# Reading the interface between a minibinder and a WXG100 protein

The surface this binder covers is a mostly helical face, where aliphatic and aromatic side chains lie among polar and charged ones. It belongs to a WXG100 family type VII secretion target from Pseudoalteromonas.

Target sequence: MSNNNIDFAYAVIHNIDNATEQFKDNSEALMAKFELTEDAKVKLREIGDAWSDGRTVAVEKGWAEFAEQFIGPELAASMRW

Starting binder, 79 residues: SSKYMKALERIRDIKKKAGYHDLADHVSDIIEKLPDDASDLQLFLAVTIVIAIAKHYIPKDDPAYKEIEAIKEKLLEDN

Co-folded model of the target and the binder:
């Protein structure tokens, strides 16, 4: 089973194994469970720091950028169309 | 129902009507798996994912692309 950037995004969105709160409280601990690409890790650390600081607008902007830069292209490439 | 849930449902319908059935099914799967107590932030995260794949898969001159981009703009305007 893949533990890539896409799986990370789904875990946070669907709160798999309490991942939403774990990302907010300790982003490094959650990220360590996945095989994230290096550029995605940089972005996700920024999002996690913003979330733990209560900077909600920065979380929203950062996640939209993460989705556009990593998740959209990876989903498009992995789906049979 | 929150504005983000409504946006997910509308994006699914736009994709289905335009013939992007696999993309529409992907939205349906996300909606089905969302926790009942999903926060507005979690719903926003889901909306960003379904918009992101549309922007990378749907041609920019397709009316569906423009409709989905308009939803994105409206959601950002409200913040």

All structures and binding changes here come from computation, and none is measured in the lab. Substitutions always refer to the binder, and each variant is built on the best design so far.

## The core of helix 3

Q: Do I49A and I53A give better predicted affinity than the starting design has?

A: No, far poorer. Binder I49 rests against target I13, A67 and I71, and I53 against target L75, A76 and M79. A49 only grazes the surface and A53 keeps just L75, so the alanines probably leave this hydrophobic face underfilled.

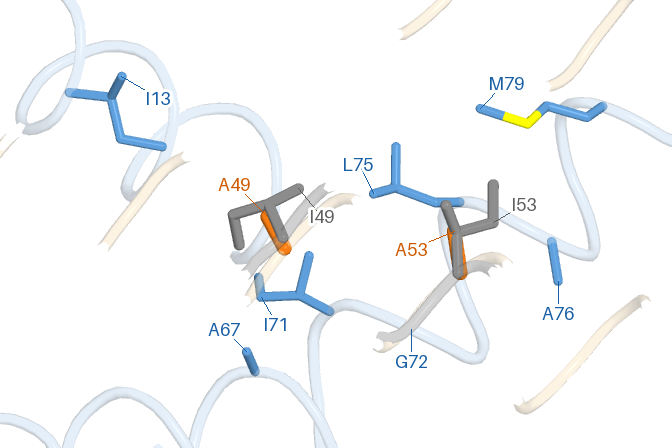
I49A and I53A near target I13, I71, L75 and M79, with old side chains gray, new ones orange and target residues blue. Here and below, any dashes link polar atoms that lie close in one sampled model; only those that persist from model to model count as bonds in the text.

Q: Is the A46P, I53V variant predicted to bind more tightly than the start?

A: No, much less tightly, with no reliable placement on the target. Binder A46 only brushes target I13, but proline there could distort helix 3. The effect of valine cannot be separated out.

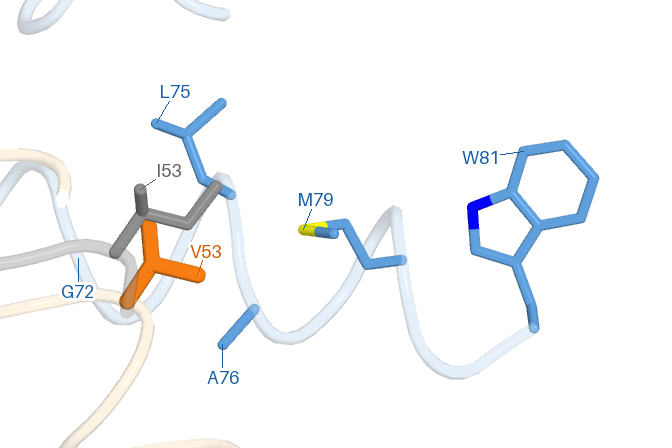
I53V beside target L75, A76 and M79.

Q: Is the L41I, L45H, A52L variant a stronger or weaker binder in the prediction?

A: Far weaker, and its position is uncertain. The original residues cover target W51 and V59 (from L41), I13, W51 and W63 (from L45), and A67 (from A52). Polar histidine may suit this greasy patch poorly, or leucine may crowd A67.

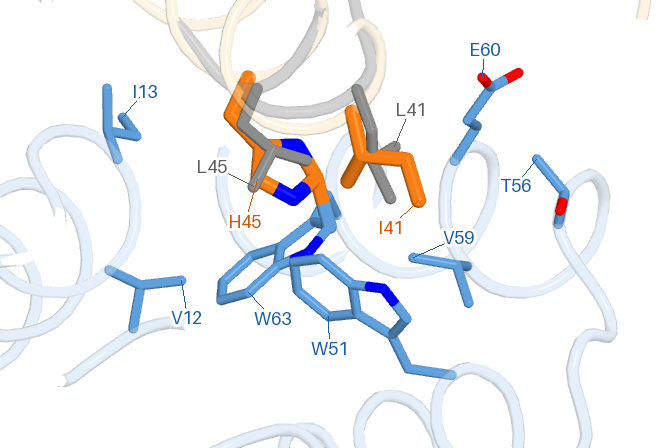
L45H and L41I near target I13, W51, V59 and W63.

## The loop and rim

Q: Do L23M and L34Y improve the computed affinity?

A: No, it is far poorer. Binder M23 keeps leucine's contact with target W81. Y34 leaves target H14 for I13, hydrogen-bonding to its backbone, while binder P35 loses H14 and H26 loses its hydrogen bond to target Y10. The larger ring may displace this edge.

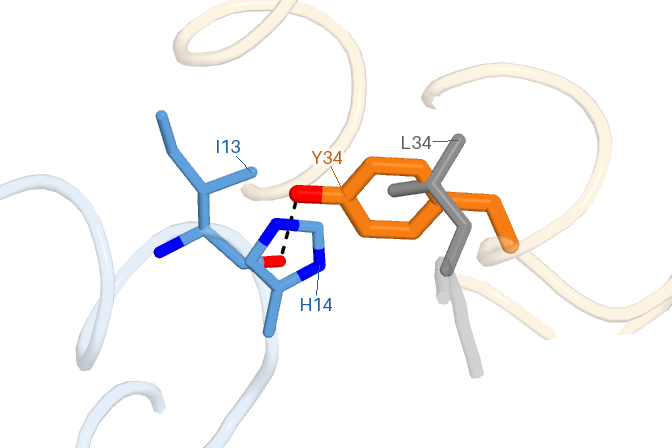
L34Y beside target I13 and H14.

Q: Should the P35L, Y57F variant bind more tightly?

A: No, much less tightly, by prediction. Binder L35 gives up proline's contact with target H14, and F57 shifts from target W81 to A76. Binder Q42 also loses target T20. Replacing a rigid proline may loosen the loop leading into helix 3.

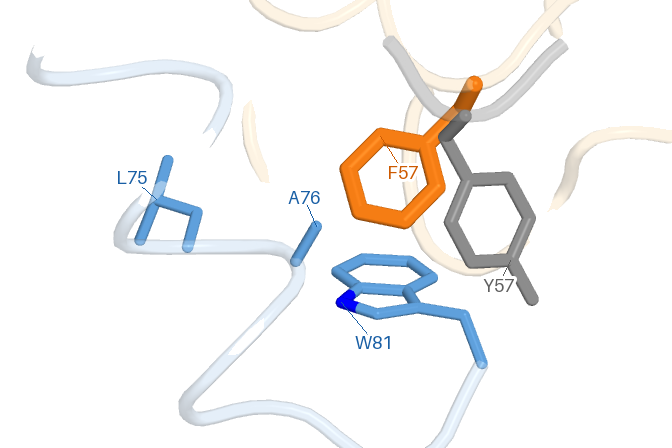
Y57F near target L75, A76 and W81.

## Helix 3 and neighbouring helix 2

Q: Is the Q42N, I53V, H56S variant modelled as stronger or weaker?

A: Stronger, and it becomes the best design so far. The shorter binder N42 keeps glutamine's hydrogen bonds to target T20 and the I13 backbone, adding the V12 backbone. V53 retains target L75 and M79. S56 trades histidine's contacts with target P73 and A76 for a backbone hydrogen bond to R80, and binder Y57 moves from target W81 to A76 and R80.

Smaller side chains may let the helix settle, though no substitution earns the credit alone. Valine's presence here suggests that proline drove the A46P, I53V result.

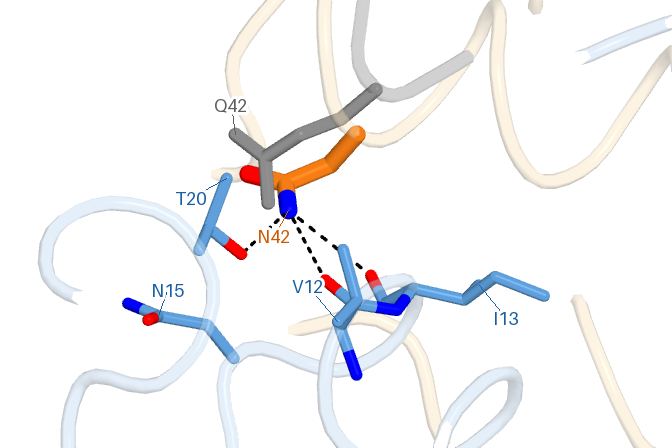
Q42N near target V12, I13, N15 and T20.

Q: Do K33E and Y57R give better predicted affinity than this new best?

A: No, poorer. Binder E33 hydrogen-bonds to target Y10 instead of lying against H14, and binder H26 loses its own bond to Y10. R57 keeps target A76 but loses M79 and R80, perhaps because its positive charge is unwelcome beside another arginine.

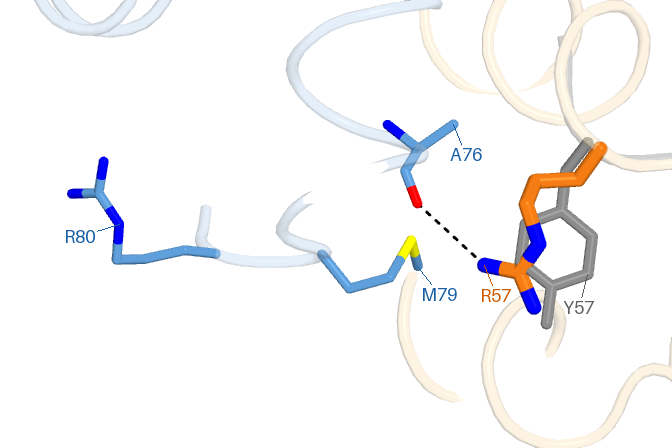
Y57R near target A76, M79 and R80.

Q: Is the I30L, N42D, V53F variant expected to bind more tightly?

A: No, far less tightly, and no dependable complex emerges. Binder I30 touches target H14 beforehand. Aspartate lacks the amide that lets N42 donate hydrogen bonds to the target backbone, and phenylalanine may overfill the space by target L75 and M79.

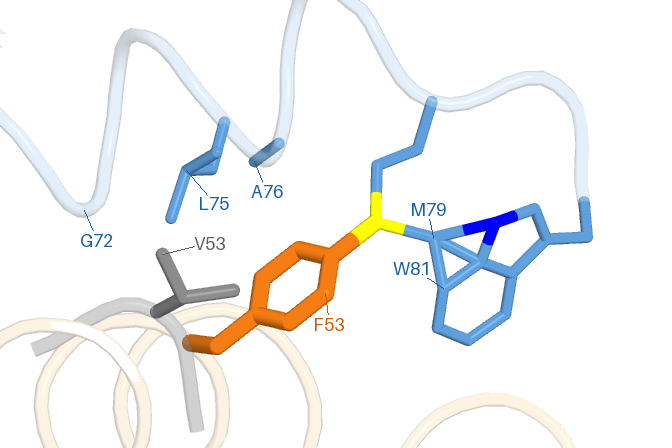
V53F near target L75, A76 and M79.

Q: Do L23I and K55Q make a stronger or weaker predicted binder?

A: Weaker. Binder I23 loses leucine's contact with target M79, and neutral Q55 cannot keep lysine's salt bridge to target E68. Binder T48 also loses target W63. Both shape and charge may contribute.

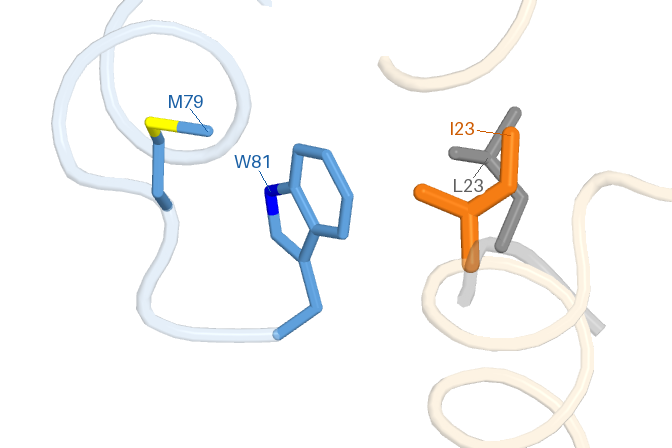
L23I near target M79 and W81.

Q: Do K33Q and S56Y raise the modelled affinity?

A: No, they lower it greatly. Binder Q33 still touches target H14. Y56 exchanges the backbone hydrogen bond to target R80 for one to the E68 backbone, and lies against E68, G72 and P73. These new contacts evidently bring no net gain, perhaps because the ring is too bulky.

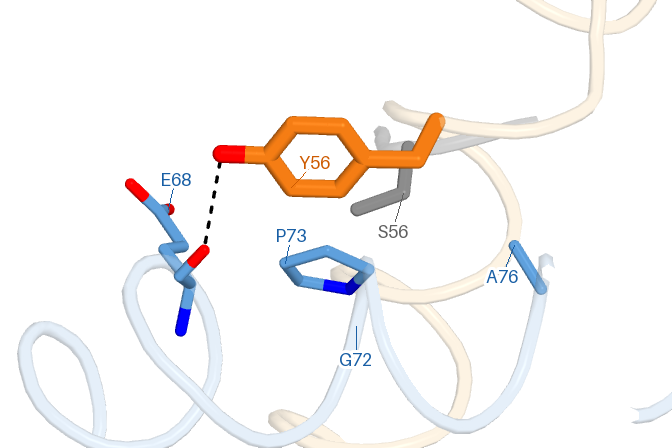
S56Y near target E68, G72 and P73.

Q: Is tighter binding predicted for I49V with K55R?

A: Yes, tighter, and both substitutions are carried forward. Binder V49 keeps target I13 and I71 while releasing A67, and R55 preserves the salt bridge to target E68. Valine seems to retain enough hydrophobic bulk, but the contacts do not explain the gain.

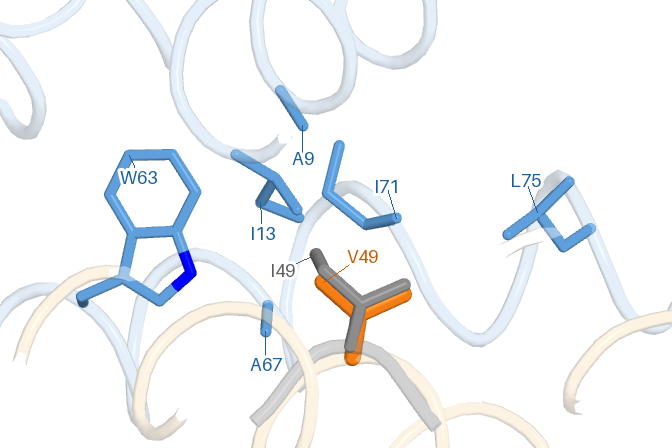
I49V near target I13, A67 and I71.

## The tryptophan patch and its surroundings

Q: Is the L41Y, F44N variant computed to be stronger or weaker than the best design so far?

A: Much weaker. Binder Y41 still meets target W51, but N44 scarcely reaches target E60, which phenylalanine covers. Binder L45 and T48 lose their hydrogen bonds to target W63. A small polar residue at 44 may cover this patch poorly.

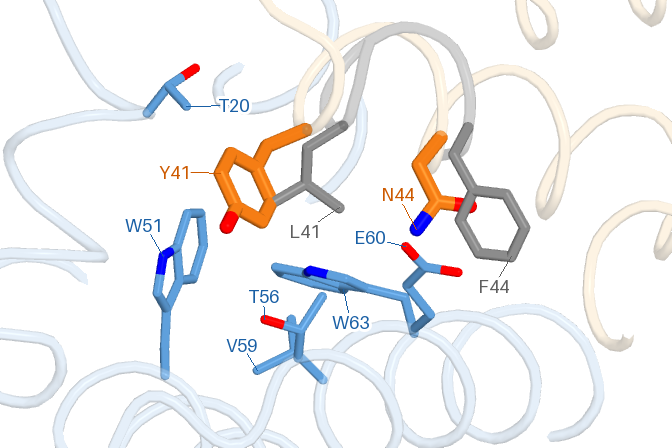
L41Y and F44N near target W51, E60 and W63.

Q: Do K6R and H26F give better expected affinity?

A: No, poorer. Neither residue at binder position 6 makes lasting contact. F26 touches target L75 but loses histidine's contact with M79 and its hydrogen bond to Y10, which a phenyl ring cannot supply. That loss is the likelier cause.

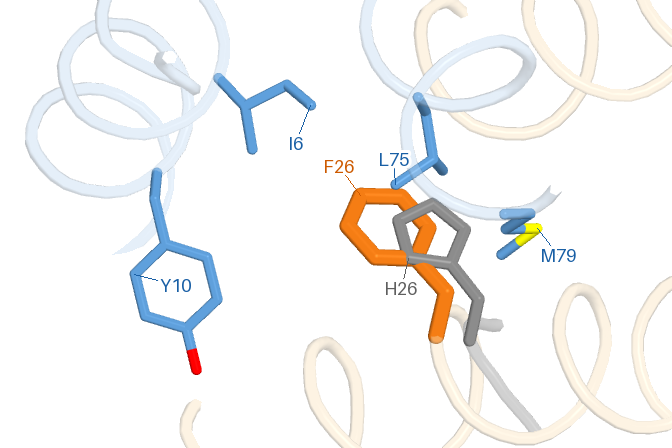
H26F near target Y10, L75 and M79.

Q: Does the L34F, A46T variant bind more tightly in the prediction?

A: No, far less tightly, with no trustworthy binding position. Binder L34 adjoins target H14 and A46 skims I13, so larger residues may crowd this corner. The L34Y variant also fares badly, though neither isolates position 34.

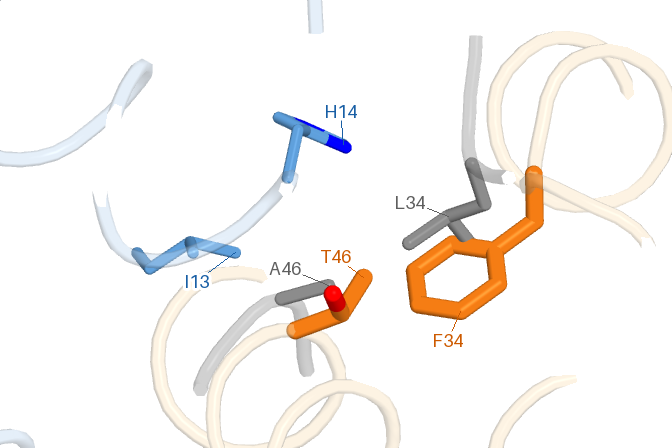
L34F and A46T near target I13 and H14.

Q: Are F44I and L45A predicted to make a stronger or weaker binder?

A: Stronger, and both are kept. Binder I44 extends the contact with target E60 to V59 and W63, while A45 still touches W63. Binder Y4 gains a hydrogen bond to target E60, and L41 reaches target V12. Hydrogen bonds to target W63 and the I13 backbone disappear, so a closer fit plausibly outweighs them.

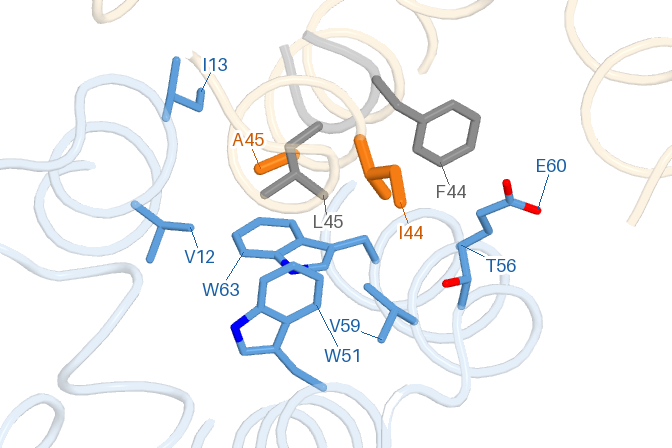
L45A and F44I near target V12, V59, E60 and W63.

Q: Do L23F and Y57H improve on this design's predicted affinity?

A: No, it is far poorer. Binder F23 loses target M79, and H57 keeps target A76 without M79 or R80. Binder H26 also parts from target Y10 and M79, suggesting that these neighbours hold the rim together.

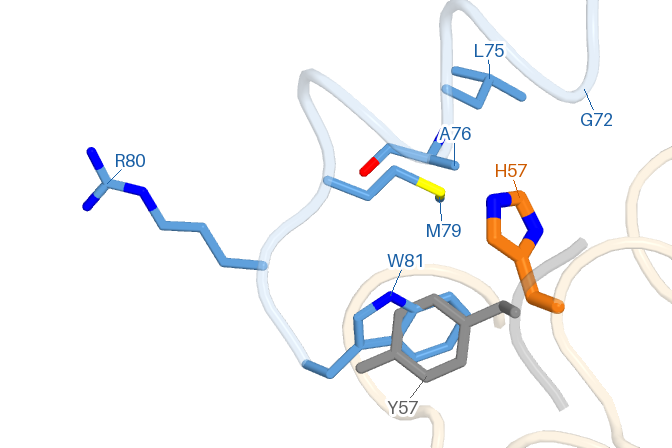
Y57H near target A76, M79 and R80.

Q: Is the A45L, A52K variant modelled to bind more tightly?

A: No, much less tightly, and it cannot be placed with confidence. Both binder alanines sit against the target, at W63 and A67 respectively. Earlier designs accommodate L45, so a long, charged lysine facing A67 is the stronger suspect, although leucine may no longer fit beside I44.

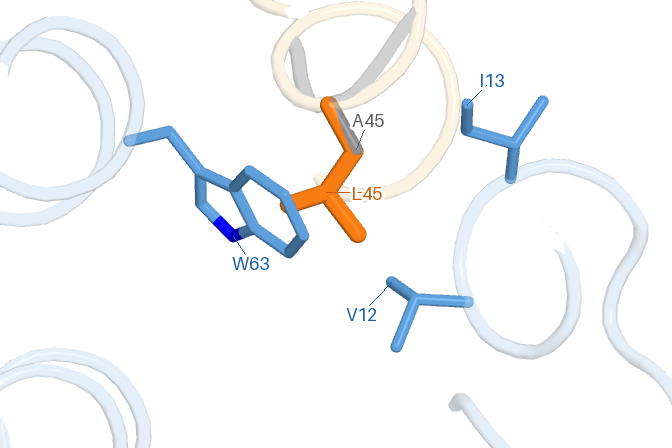
A45L, laid onto the earlier design's pose, near target V12, I13 and W63.

## What this target wants

The best design overall carries Q42N, F44I, L45A, I49V, I53V, K55R and H56S. It is predicted to bind far better than the start, with a confidently modelled interface.

Final sequence: SSKYMKALERIRDIKKKAGYHDLADHVSDIIEKLPDDASDLNLIAAVTVVIAVARSYIPKDDPAYKEIEAIKEKLLEDN

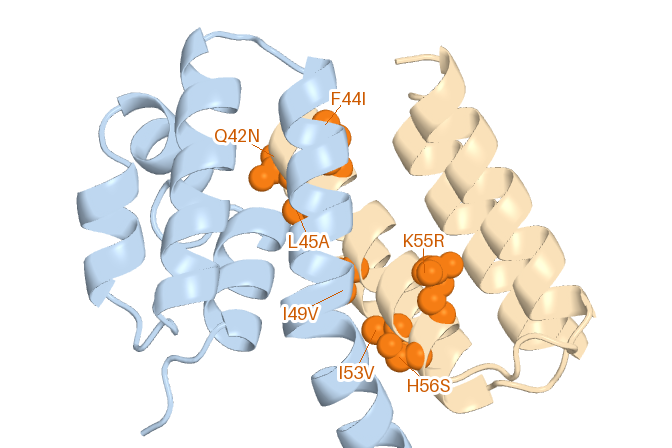
The final complex, with the target pale blue, the binder pale orange and changed side chains as orange spheres.

The predictions favor compact hydrophobic side chains along binder helix 3: L41 against target W51, I44 and A45 against W63, V49 against I13 and I71, and V53 against L75 and M79. Alanine suits binder positions 46 and 52.

Around this core, they favor an amide at 42 for target T20 and the V12 backbone, a positive charge at 55 for target E68, and a small residue at 56. At the rim, they favor binder H26 for target Y10, K33 and P35 for H14, and L23 and Y57 for M79.

Because substitutions come in groups, the cautions are inferences. The predictions disfavor proline within helix 3, alanine at both 49 and 53, polar replacements at 44 or 45, and large side chains at 34, 52, 53 or 56.